Minibinder variants against a Nudix hydrolase domain-containing protein

Target sequence, from Alphaproteobacteria: MLKILSILPTPVTTRLIQGIGLVRNPFTLGVRVIVEDEGNRVLLVRHSYVAGWYLPGGGVDKGETMEEAACREVLEEAGVVSATRPQLLNVFLNEEATGRDHVGLYHLSEWREADSFLQPNAEIEEAAFFALEDLPEGLTRSTARRLEEFRSGQPPEGGRW

Starting minibinder, 85 residues: QDYGPEVKEIQIALETALALFKKGEISAAEHLTILLGLAKQATDKEKEYFKDFLRRIKYEYVGLSDSDRELAHFYLKSAFRIVSQ

In silico complex, binder last:
């Protein structure tokens, strides 16, 4: 990598180096939310910028609690307005670049629809509810495991996402 | 879409980082860190290009490990949010 930096135009190299410095955090903290409907289906989303189906979620912003992030993300991605506090099911280590990133998994079963409910937007190509017995292809093993634990009523095993 | 010379620097930076990742010269984590950092620096003109770039490369991540796919989900979401402001 260092060799290729020496042959790029200086402004490009500067932006690459400065960009790396702007992102270096000691760890990331994120949330994922199991949004359950009255039919015991769960919400999954597909994004315009990454392939596959994911639980709604994202990073926790500065000054935001994990619970607030959970509520914000389901509203932003699918138009789900939390009616009660989402329940924390567990926190998992996500063995990513820093080795200490963590993900809080939440359950939300009482909510109402915003005008934007399940509408595609620039970020979200599709948001839909799925029966736990008929999940789509393209889930990560971690997501599939968390959903099977939820389906079976077993407490999530702590530790690793 | 024709973006003009005002996005040339970020275009080269993004294309170079992608090429290094595809060649195995940098890890998925390094690639995603670079993308997020470039998003934080993007000008208004560069943000439109950046959004189109992120959509264009969405399938470049399908062959990653589950861990790297989870990392991509968080980092790409953050980058997309920044360039959509």
């Amino acid at each position: 990598m260092l060799k290729i930096l020496s042959i790029l135009p200086t402004p490009v190299t500067t932006r690459l180096i400065q960009g790396i410095g702007l992102v270096r955090n000691p760890f990331t903290l994120g949330v994922r939310v199991i949004v359950e409907d009255e039919g015991n289906r769960v919400l999954l989303v597909r994004h315009s910028y990454v392939a596959g189906w994911y639980l709604p979620g994202g990073g926790v912003d500065k000054g935001e609690t994990m619970e607030e992030a959970a509520c914000r993300e389901v509203l932003e991605e699918a138009g789900v307005v939390s009616a009660t506090r989402p329940q924390l099911l567990n926190v998992f280590l996500n063995e990513e670049a820093t080795g200490r990133d963590h993900v809080g998994l939440y359950h939300l079963s009482e909510w109402r629809e915003a005008d934007s409910f399940l509408q595609p937007n620039a970020e979200i190509e599709e948001a839909a509810f799925f029966a736990l017995e008929d999940l789509p292809e393209g889930l990560t093993r971690s997501t599939a495991r968390r959903l099977e634990e939820f389906r079976s009523g077993q407490p999530p095993e702590g530790g690793r996402w | 879409q024709d973006y003009g010379p005002e996005v040339k620097e970020i275009q080269i930076a993004l294309e170079t980082a992608l090429a290094l990742f595809k060649k195995g010269e940098i890890s998925a984590a390094e690639h995603l860190t670079i993308l997020l950092g470039l998003a934080k620096q993007a000008t208004d003109k560069e943000k439109e290009y950046f959004k189109d770039f992120l959509r264009r490369i969405k399938y470049e991540y399908v062959g990653l490990s589950d861990s790297d796919r989870e990392l991509a989900h968080f980092y790409l979401k953050s980058a997309f949010r920044i360039v959509s402001q």

The site on this Nudix protein has two parts. Binder helices 1 and 2 lie along a largely hydrophobic target helix bearing Val12, Arg15, Leu16 and Leu22. Binder helices 3 and 4 meet the target loop from Ser48 to Ala51, and helix 4 also covers target Arg32, several glycines and a cluster of glutamates. All structures are modeled, and each statement about binding is a prediction drawn from those models, not a measurement. Replacements are always in the binder, and each round is compared with the working design, the best so far.

Round 1. I'd call lysine 40 to glutamine with histidine 73 to aspartate about neutral for predicted binding. Binder Gln40 loses the lysine's hold on target Leu22. Binder Asp73 turns a hydrogen bond with target Arg32 into a salt bridge and still bonds to target His47. The loss and gain may cancel, or both may be small. The start remains the working design.

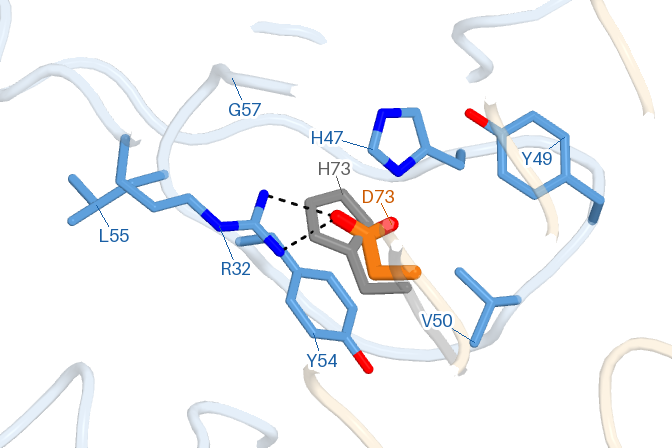
Histidine 73 to aspartate, with the old side chain gray, the new one orange and target residues, including Arg32, His47 and Tyr54, blue. The close-ups each come from a single predicted structure, whose polar contacts are dashed; a bond that most other predictions lack is treated as absent in the text.

Round 2. Should isoleucine 57 go to threonine, lysine 58 to alanine and serine 78 to lysine, recognition of the target is predicted to improve. Binder Ala58 gives up a salt bridge to target Glu125, but removes a positive charge near target Arg46 and forms a backbone hydrogen bond with target Ala51. Binder positions 57 and 78 make no lasting contact before or after. No single replacement can be credited, and all three carry forward.

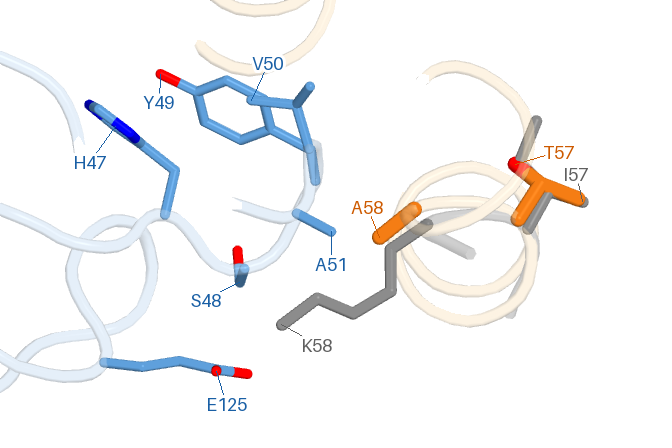
Lysine 58 to alanine and isoleucine 57 to threonine, with target His47 through Ala51 and Glu125.

Round 3. Predicted consequence of lysine 77 to arginine and phenylalanine 80 to leucine: greatly weakened binding. Beforehand, binder Lys77 pairs with target Glu77 and Glu123, and binder Phe80 rests against target Tyr49, Ala122 and Glu123. The variant cannot be placed reliably, so its contacts are unknown. Arginine's broader tip may fit poorly, or leucine may cover too little. Neither is kept.

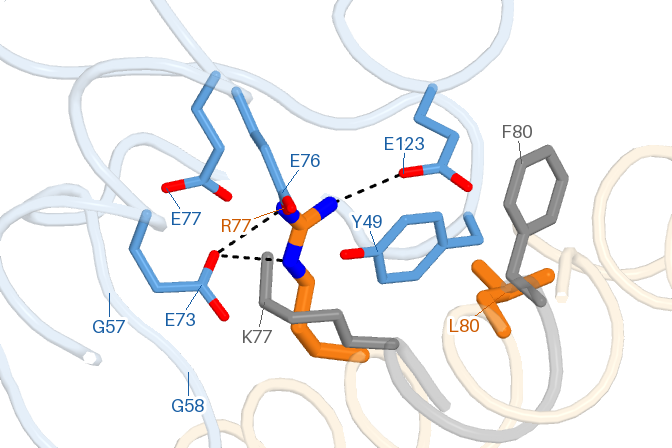
Lysine 77 to arginine and phenylalanine 80 to leucine, with target Tyr49, Glu77 and Glu123.

Round 4. I'd call arginine 69 to threonine with phenylalanine 74 to histidine a loser for predicted binding. Binder position 69 touches target Thr140 either way. Binder Phe74 sits against target Thr28, Gly30, Arg32, Gly58 and Val103, whereas histidine only grazes target Thr28 and Asp101. The smaller, polar ring probably suits this surface less well. The working design stands.

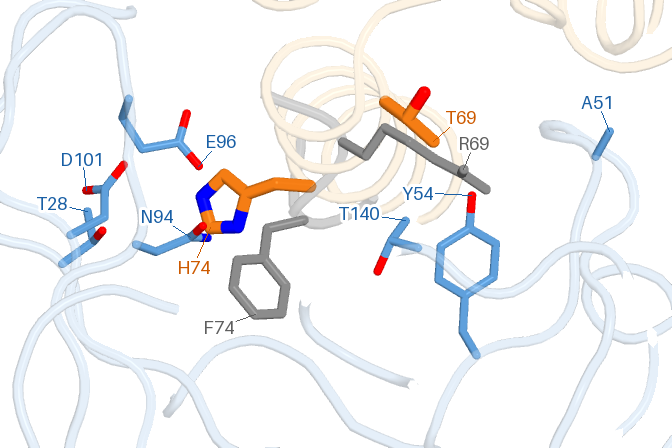
Phenylalanine 74 to histidine and arginine 69 to threonine, with target Thr28, Asp101 and Thr140.

Round 5. Should glutamine 41 go to tryptophan, serine 65 to asparagine and leucine 71 to tryptophan, recognition is expected to deteriorate. Binder Trp41 trades hydrogen bonds with target Arg15 for contact with target Gln18 and Leu22, and binder Asn65 loses the serine's bond to target Glu96. Binder Trp71 adds a hydrogen bond to target Asp101, apparently too little to compensate. None carries forward.

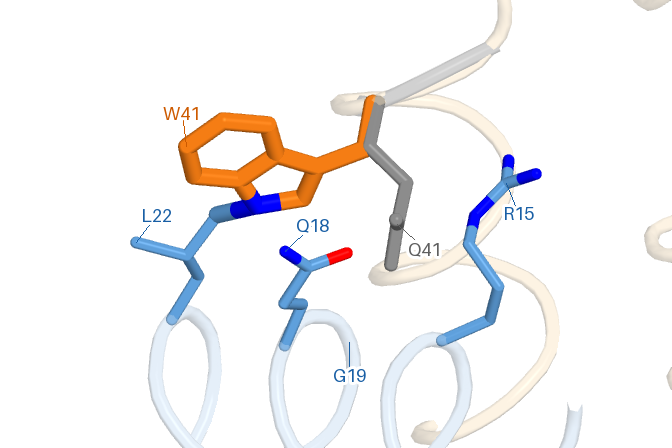
Glutamine 41 to tryptophan, with target Arg15, Gln18 and Leu22.

Round 6. Modeled consequence of alanine 58 to tyrosine, aspartate 66 to tryptophan and phenylalanine 80 to histidine: much weaker binding. Binder Tyr58 gains contact with target His47 and Ser48. However, binder Trp66 forfeits the salt bridge to target Arg141 and hydrogen bonds to target Ser142, and binder His80 no longer reaches target Ala122. These losses plausibly dominate, and the set is dropped.

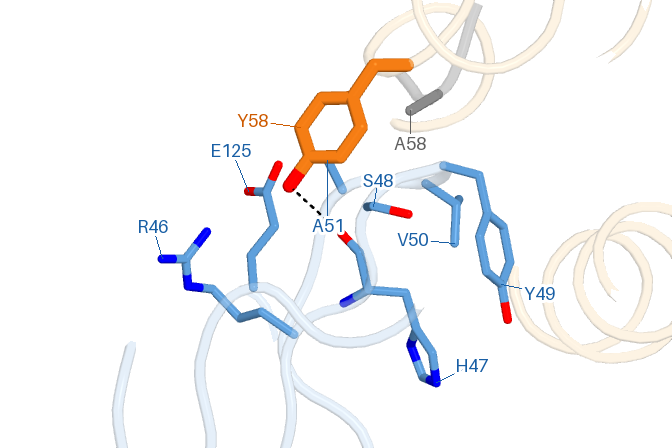
Alanine 58 to tyrosine, with target Arg46 through Ala51.

Round 7. I'd call glutamine 41 to tyrosine, aspartate 66 to leucine and leucine 76 to phenylalanine, taken together, a heavy loser for predicted binding. No dependable bound arrangement emerges, so the cause is unclear. Leucine cannot reproduce the aspartate's salt bridge to target Arg141, and the new rings may crowd target Arg15 or Tyr49, which the old residues touch. Nothing is retained.

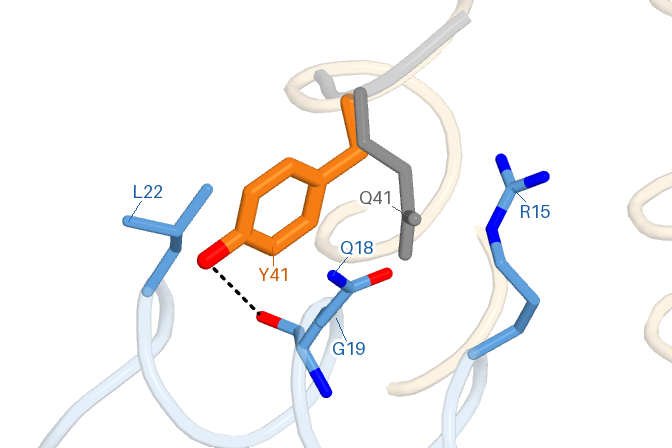
Glutamine 41 to tyrosine, with target Arg15, Gln18, Gly19 and Leu22.

Round 8. Should isoleucine 26 go to arginine, phenylalanine 74 to tyrosine and leucine 76 to phenylalanine, modeled recognition deteriorates sharply. Binder Tyr74 hydrogen bonds to target Thr28 but loses the phenylalanine's broad packing, suggesting little room for an added hydroxyl. Binder Phe76 keeps target Tyr49 and loses Val50, while binder position 26 is peripheral throughout. The working design is unchanged.

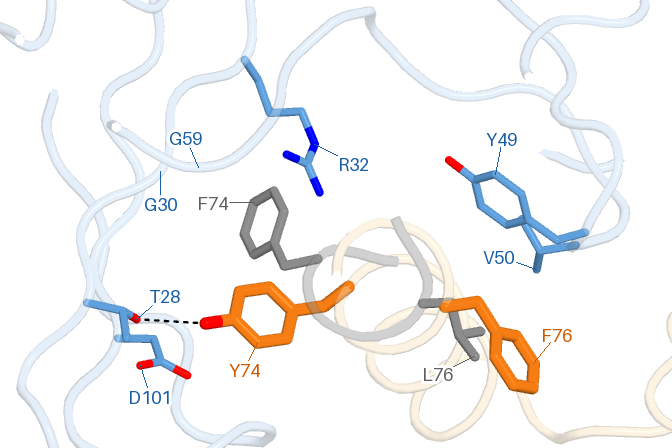
Phenylalanine 74 to tyrosine and leucine 76 to phenylalanine, with target Thr28, Gly30, Tyr49 and Val50.

Round 9. Expected consequence of lysine 40 to tyrosine, glutamine 41 to phenylalanine and leucine 76 to asparagine: weakened binding. The new rings spread along the target helix, but binder position 40 stops bonding to the target Leu22 backbone, and binder Glu9 loses its salt bridge to target Arg15. Binder Asn76 bonds to the target Tyr49 backbone while leaving Val50. Either region could be responsible, and all are discarded.

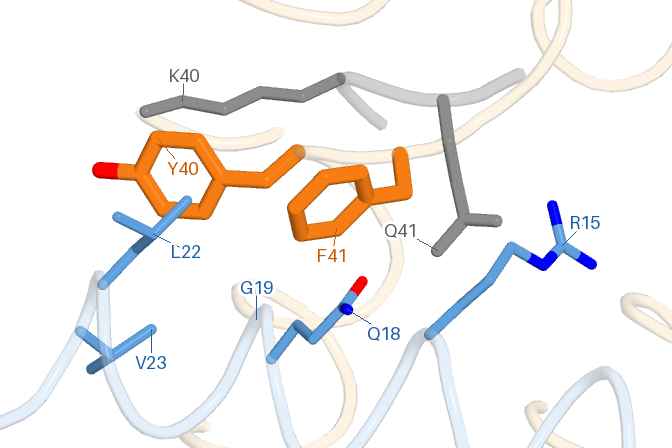
Glutamine 41 to phenylalanine and lysine 40 to tyrosine, with target Arg15, Leu22 and Val23.

Round 10. I'd call the set of arginine 55 to lysine, leucine 71 to tyrosine and phenylalanine 80 to glutamate a loser for predicted binding, by a wide margin. Binder Tyr71 gains target Thr98 and Asp101, but binder Lys55 loses the arginine's bond to the target Ala122 backbone. Binder Glu80 retains only target Tyr49 and may be repelled by target Glu123. None is kept.

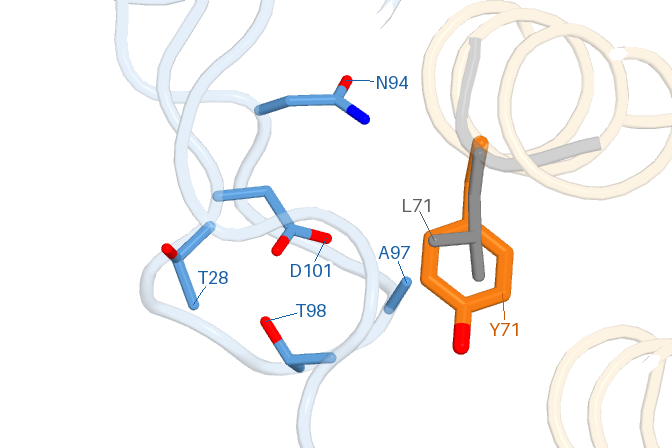
Leucine 71 to tyrosine, with target Ala97, Thr98 and Asp101.

Round 11. Should glutamine 41 go to asparagine and glutamate 70 to threonine, recognition is predicted to improve. Binder Asn41 leaves target Arg15 for Leu22. Binder Thr70 gives up the salt bridge to target Arg32 while keeping target Asn94 and Trp161. These contacts alone do not explain the gain, though a small neutral residue may cost less to bury than glutamate. Elsewhere, binder Arg81 gains a salt bridge to target Glu77. Both replacements join the working design.

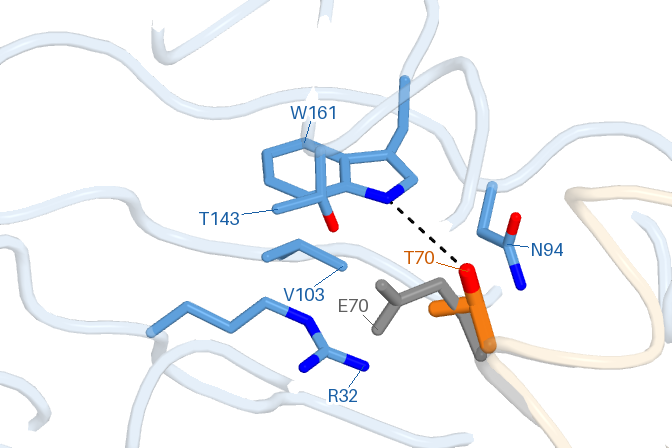
Glutamate 70 to threonine, with target Arg32, Asn94 and Trp161.

Round 12. Predicted consequence of isoleucine 10 to valine, tyrosine 59 to tryptophan and arginine 81 to isoleucine: greatly weakened binding. Binder positions 10 and 59 keep their contacts. Binder Arg81, although near target Arg72, pairs with target Glu73, Glu76, Glu77 and Glu123, whereas isoleucine merely brushes the last. Lost charge pairing is the likeliest cause. The working design stays as it is.

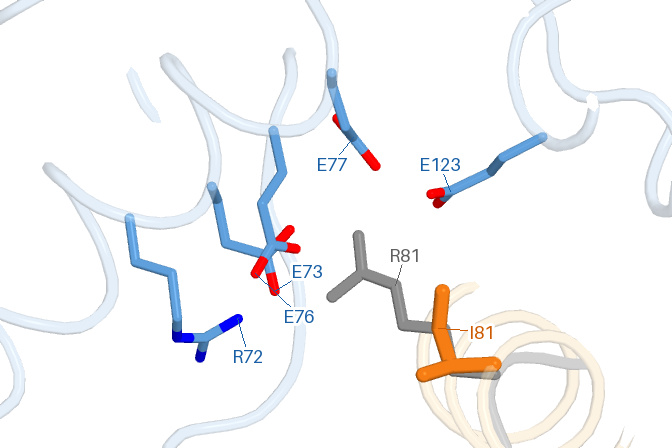
Arginine 81 to isoleucine, with target Glu73, Glu76, Glu77 and Glu123.

Round 13. I'd call leucine 54 to serine with threonine 70 to lysine a severe loser for modeled binding. Binder position 54 only skims the target either way. Binder Lys70 reaches target Glu96, Thr140 and Ser142 but no longer nestles against target Asn94 and Trp161, and binder Asp66 loses its bonds to target Ser142. The long lysine may disturb its neighbors, and serine may loosen the binder's own fold. Both are dropped.

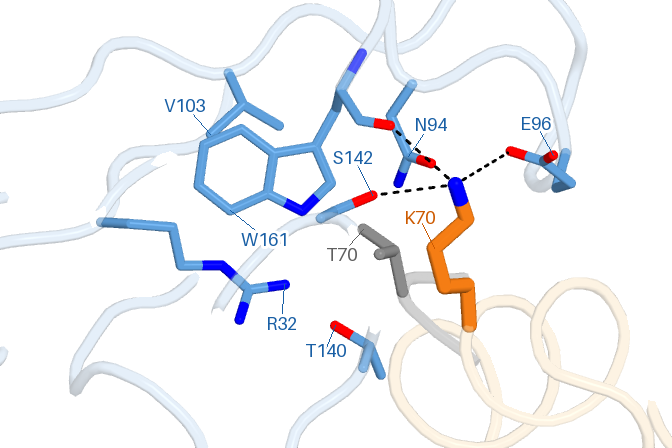
Threonine 70 to lysine, with target Asn94, Glu96, Ser142 and Trp161.

Round 14. Should threonine 70 go to glutamate and leucine 76 to valine, recognition is expected to deteriorate. Binder Glu70 regains its salt bridge to target Arg32 but leaves target Asn94. The shorter binder Val76 misses target Val50, and binder Lys77 loses its pairing with target Glu123. The restored bridge seems not to repay these losses, and neither replacement stays.

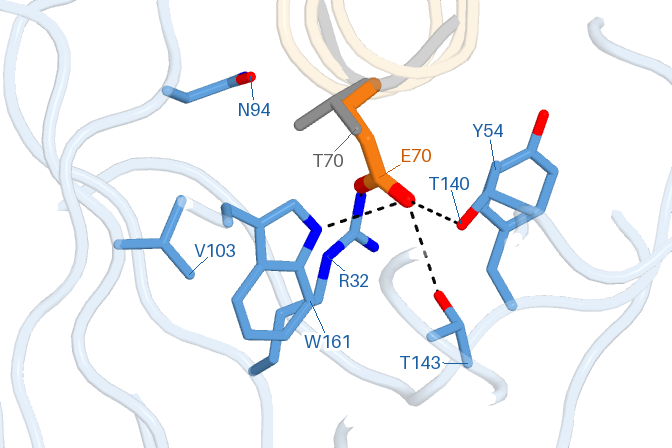
Threonine 70 to glutamate, with target Arg32, Thr140, Thr143 and Trp161.

Round 15. Computed consequence of serine 65 to aspartate, leucine 76 to glutamine and phenylalanine 80 to alanine: much weaker binding. The modeled complex is too uncertain to read. Binder Leu76 and Phe80 both lean on target Tyr49 beforehand, so losing that hydrophobic cover is a plausible cause. Binder Asp65 could also repel target Glu96. The set is discarded.

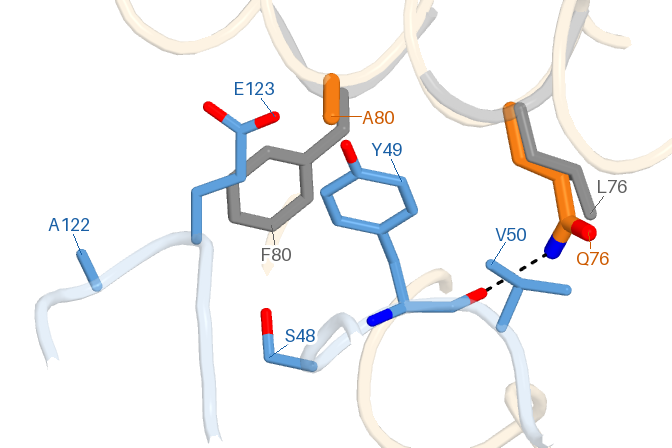
Phenylalanine 80 to alanine and leucine 76 to glutamine, with target Tyr49, Val50, Ala122 and Glu123.

Round 16. I'd call threonine 33 to tryptophan with threonine 70 to tryptophan a heavy loser for predicted binding. Binder Trp33 adds target Pro26, and binder Trp70 extends to target Thr28, Arg32 and Val103. Meanwhile binder Leu36 loses target Val23, and binder Phe74 loses target Gly30. The large rings appear to gain surface at their neighbors' expense. Neither carries forward.

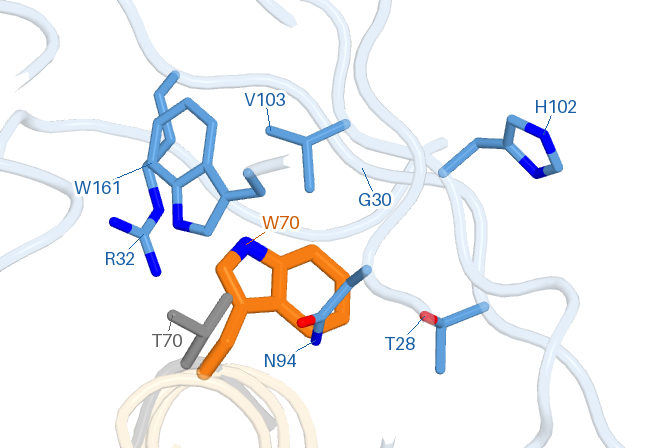
Threonine 70 to tryptophan, with target Thr28, Arg32, Asn94, Val103 and Trp161.

Round 17. Should alanine 58 go to lysine and threonine 70 to asparagine, recognition is predicted to improve. Binder Lys58 recovers the salt bridge to target Glu125 and the bond to the target His47 backbone, and keeps the backbone bond with target Ala51. Binder Asn70 exchanges a hydrogen bond to target Trp161 for bonds to target Arg32 and Asn94, and binder Lys78 now pairs with target Asp61. Both replacements are kept. Since position 58 changes in opposite directions here and in round 2, its own contribution is unresolved.

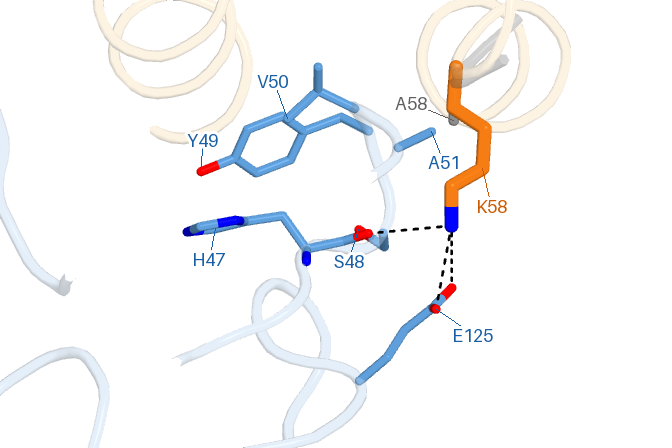
Alanine 58 to lysine, with target His47 through Ala51 and Glu125.

Round 18. Predicted consequence of leucine 36 to isoleucine and glutamate 46 to threonine: roughly preserved binding. Binder Ile36 lets go of target Val23, and binder Thr46 loses the glutamate's salt bridge to target Arg15. These contacts with the target helix seem to contribute little. The working design is unchanged.

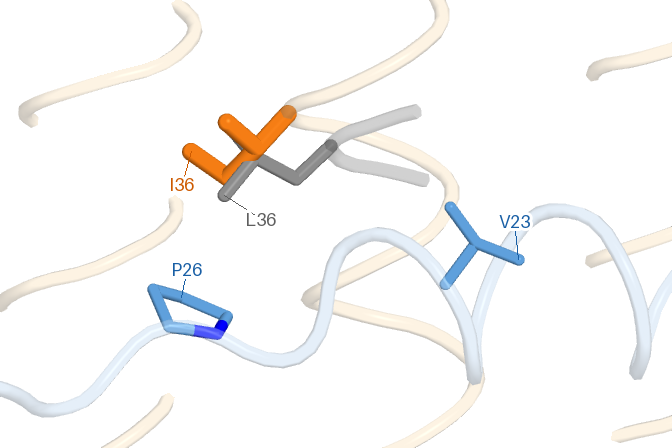
Leucine 36 to isoleucine, with target Val23 and Pro26.

The best design overall is that of round 17: QDYGPEVKEIQIALETALALFKKGEISAAEHLTILLGLAKNATDKEKEYFKDFLRRTKYEYVGLSDSDRNLAHFYLKKAFRIVSQ

It differs from the start by glutamine 41 to asparagine, isoleucine 57 to threonine, glutamate 70 to asparagine and serine 78 to lysine. Its interface is modeled with confidence, and its predicted binding is far better than the start's.

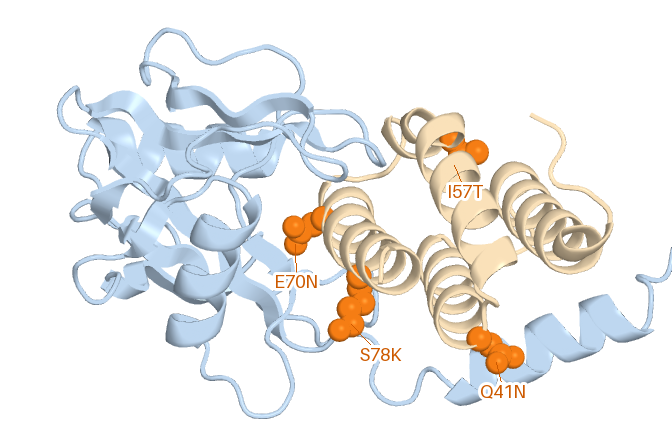
The whole final complex, with the target pale blue, the binder pale orange and side chains that differ from the start as orange spheres.

The predictions favor an interface carried mainly by binder helix 4, although every round combines replacements, so each preference is an inference. They favor binder Phe74 against target Gly30, Gly58 and Val103, and binder Leu76 and Phe80 around target Tyr49. Every variant that alters these binder residues fares worse, even with similar side chains. They also favor binder Lys77 and Arg81 facing the target's glutamates, and binder Asp66 beside target Arg141 and Ser142. At binder position 70, a small, uncharged polar residue, asparagine or threonine, appears to suit target Asn94 and Trp161.

Binder position 58 accepts lysine or alanine, position 73 accepts histidine or aspartate, and contacts at positions 36, 40 and 46 look more dispensable. Position 41 does best with an amide side chain. The predictions argue against aromatic rings at binder position 41, charged or bulky residues at 70, polar rings at 74, and hydrophobic residues in place of the charges at 66 and 81.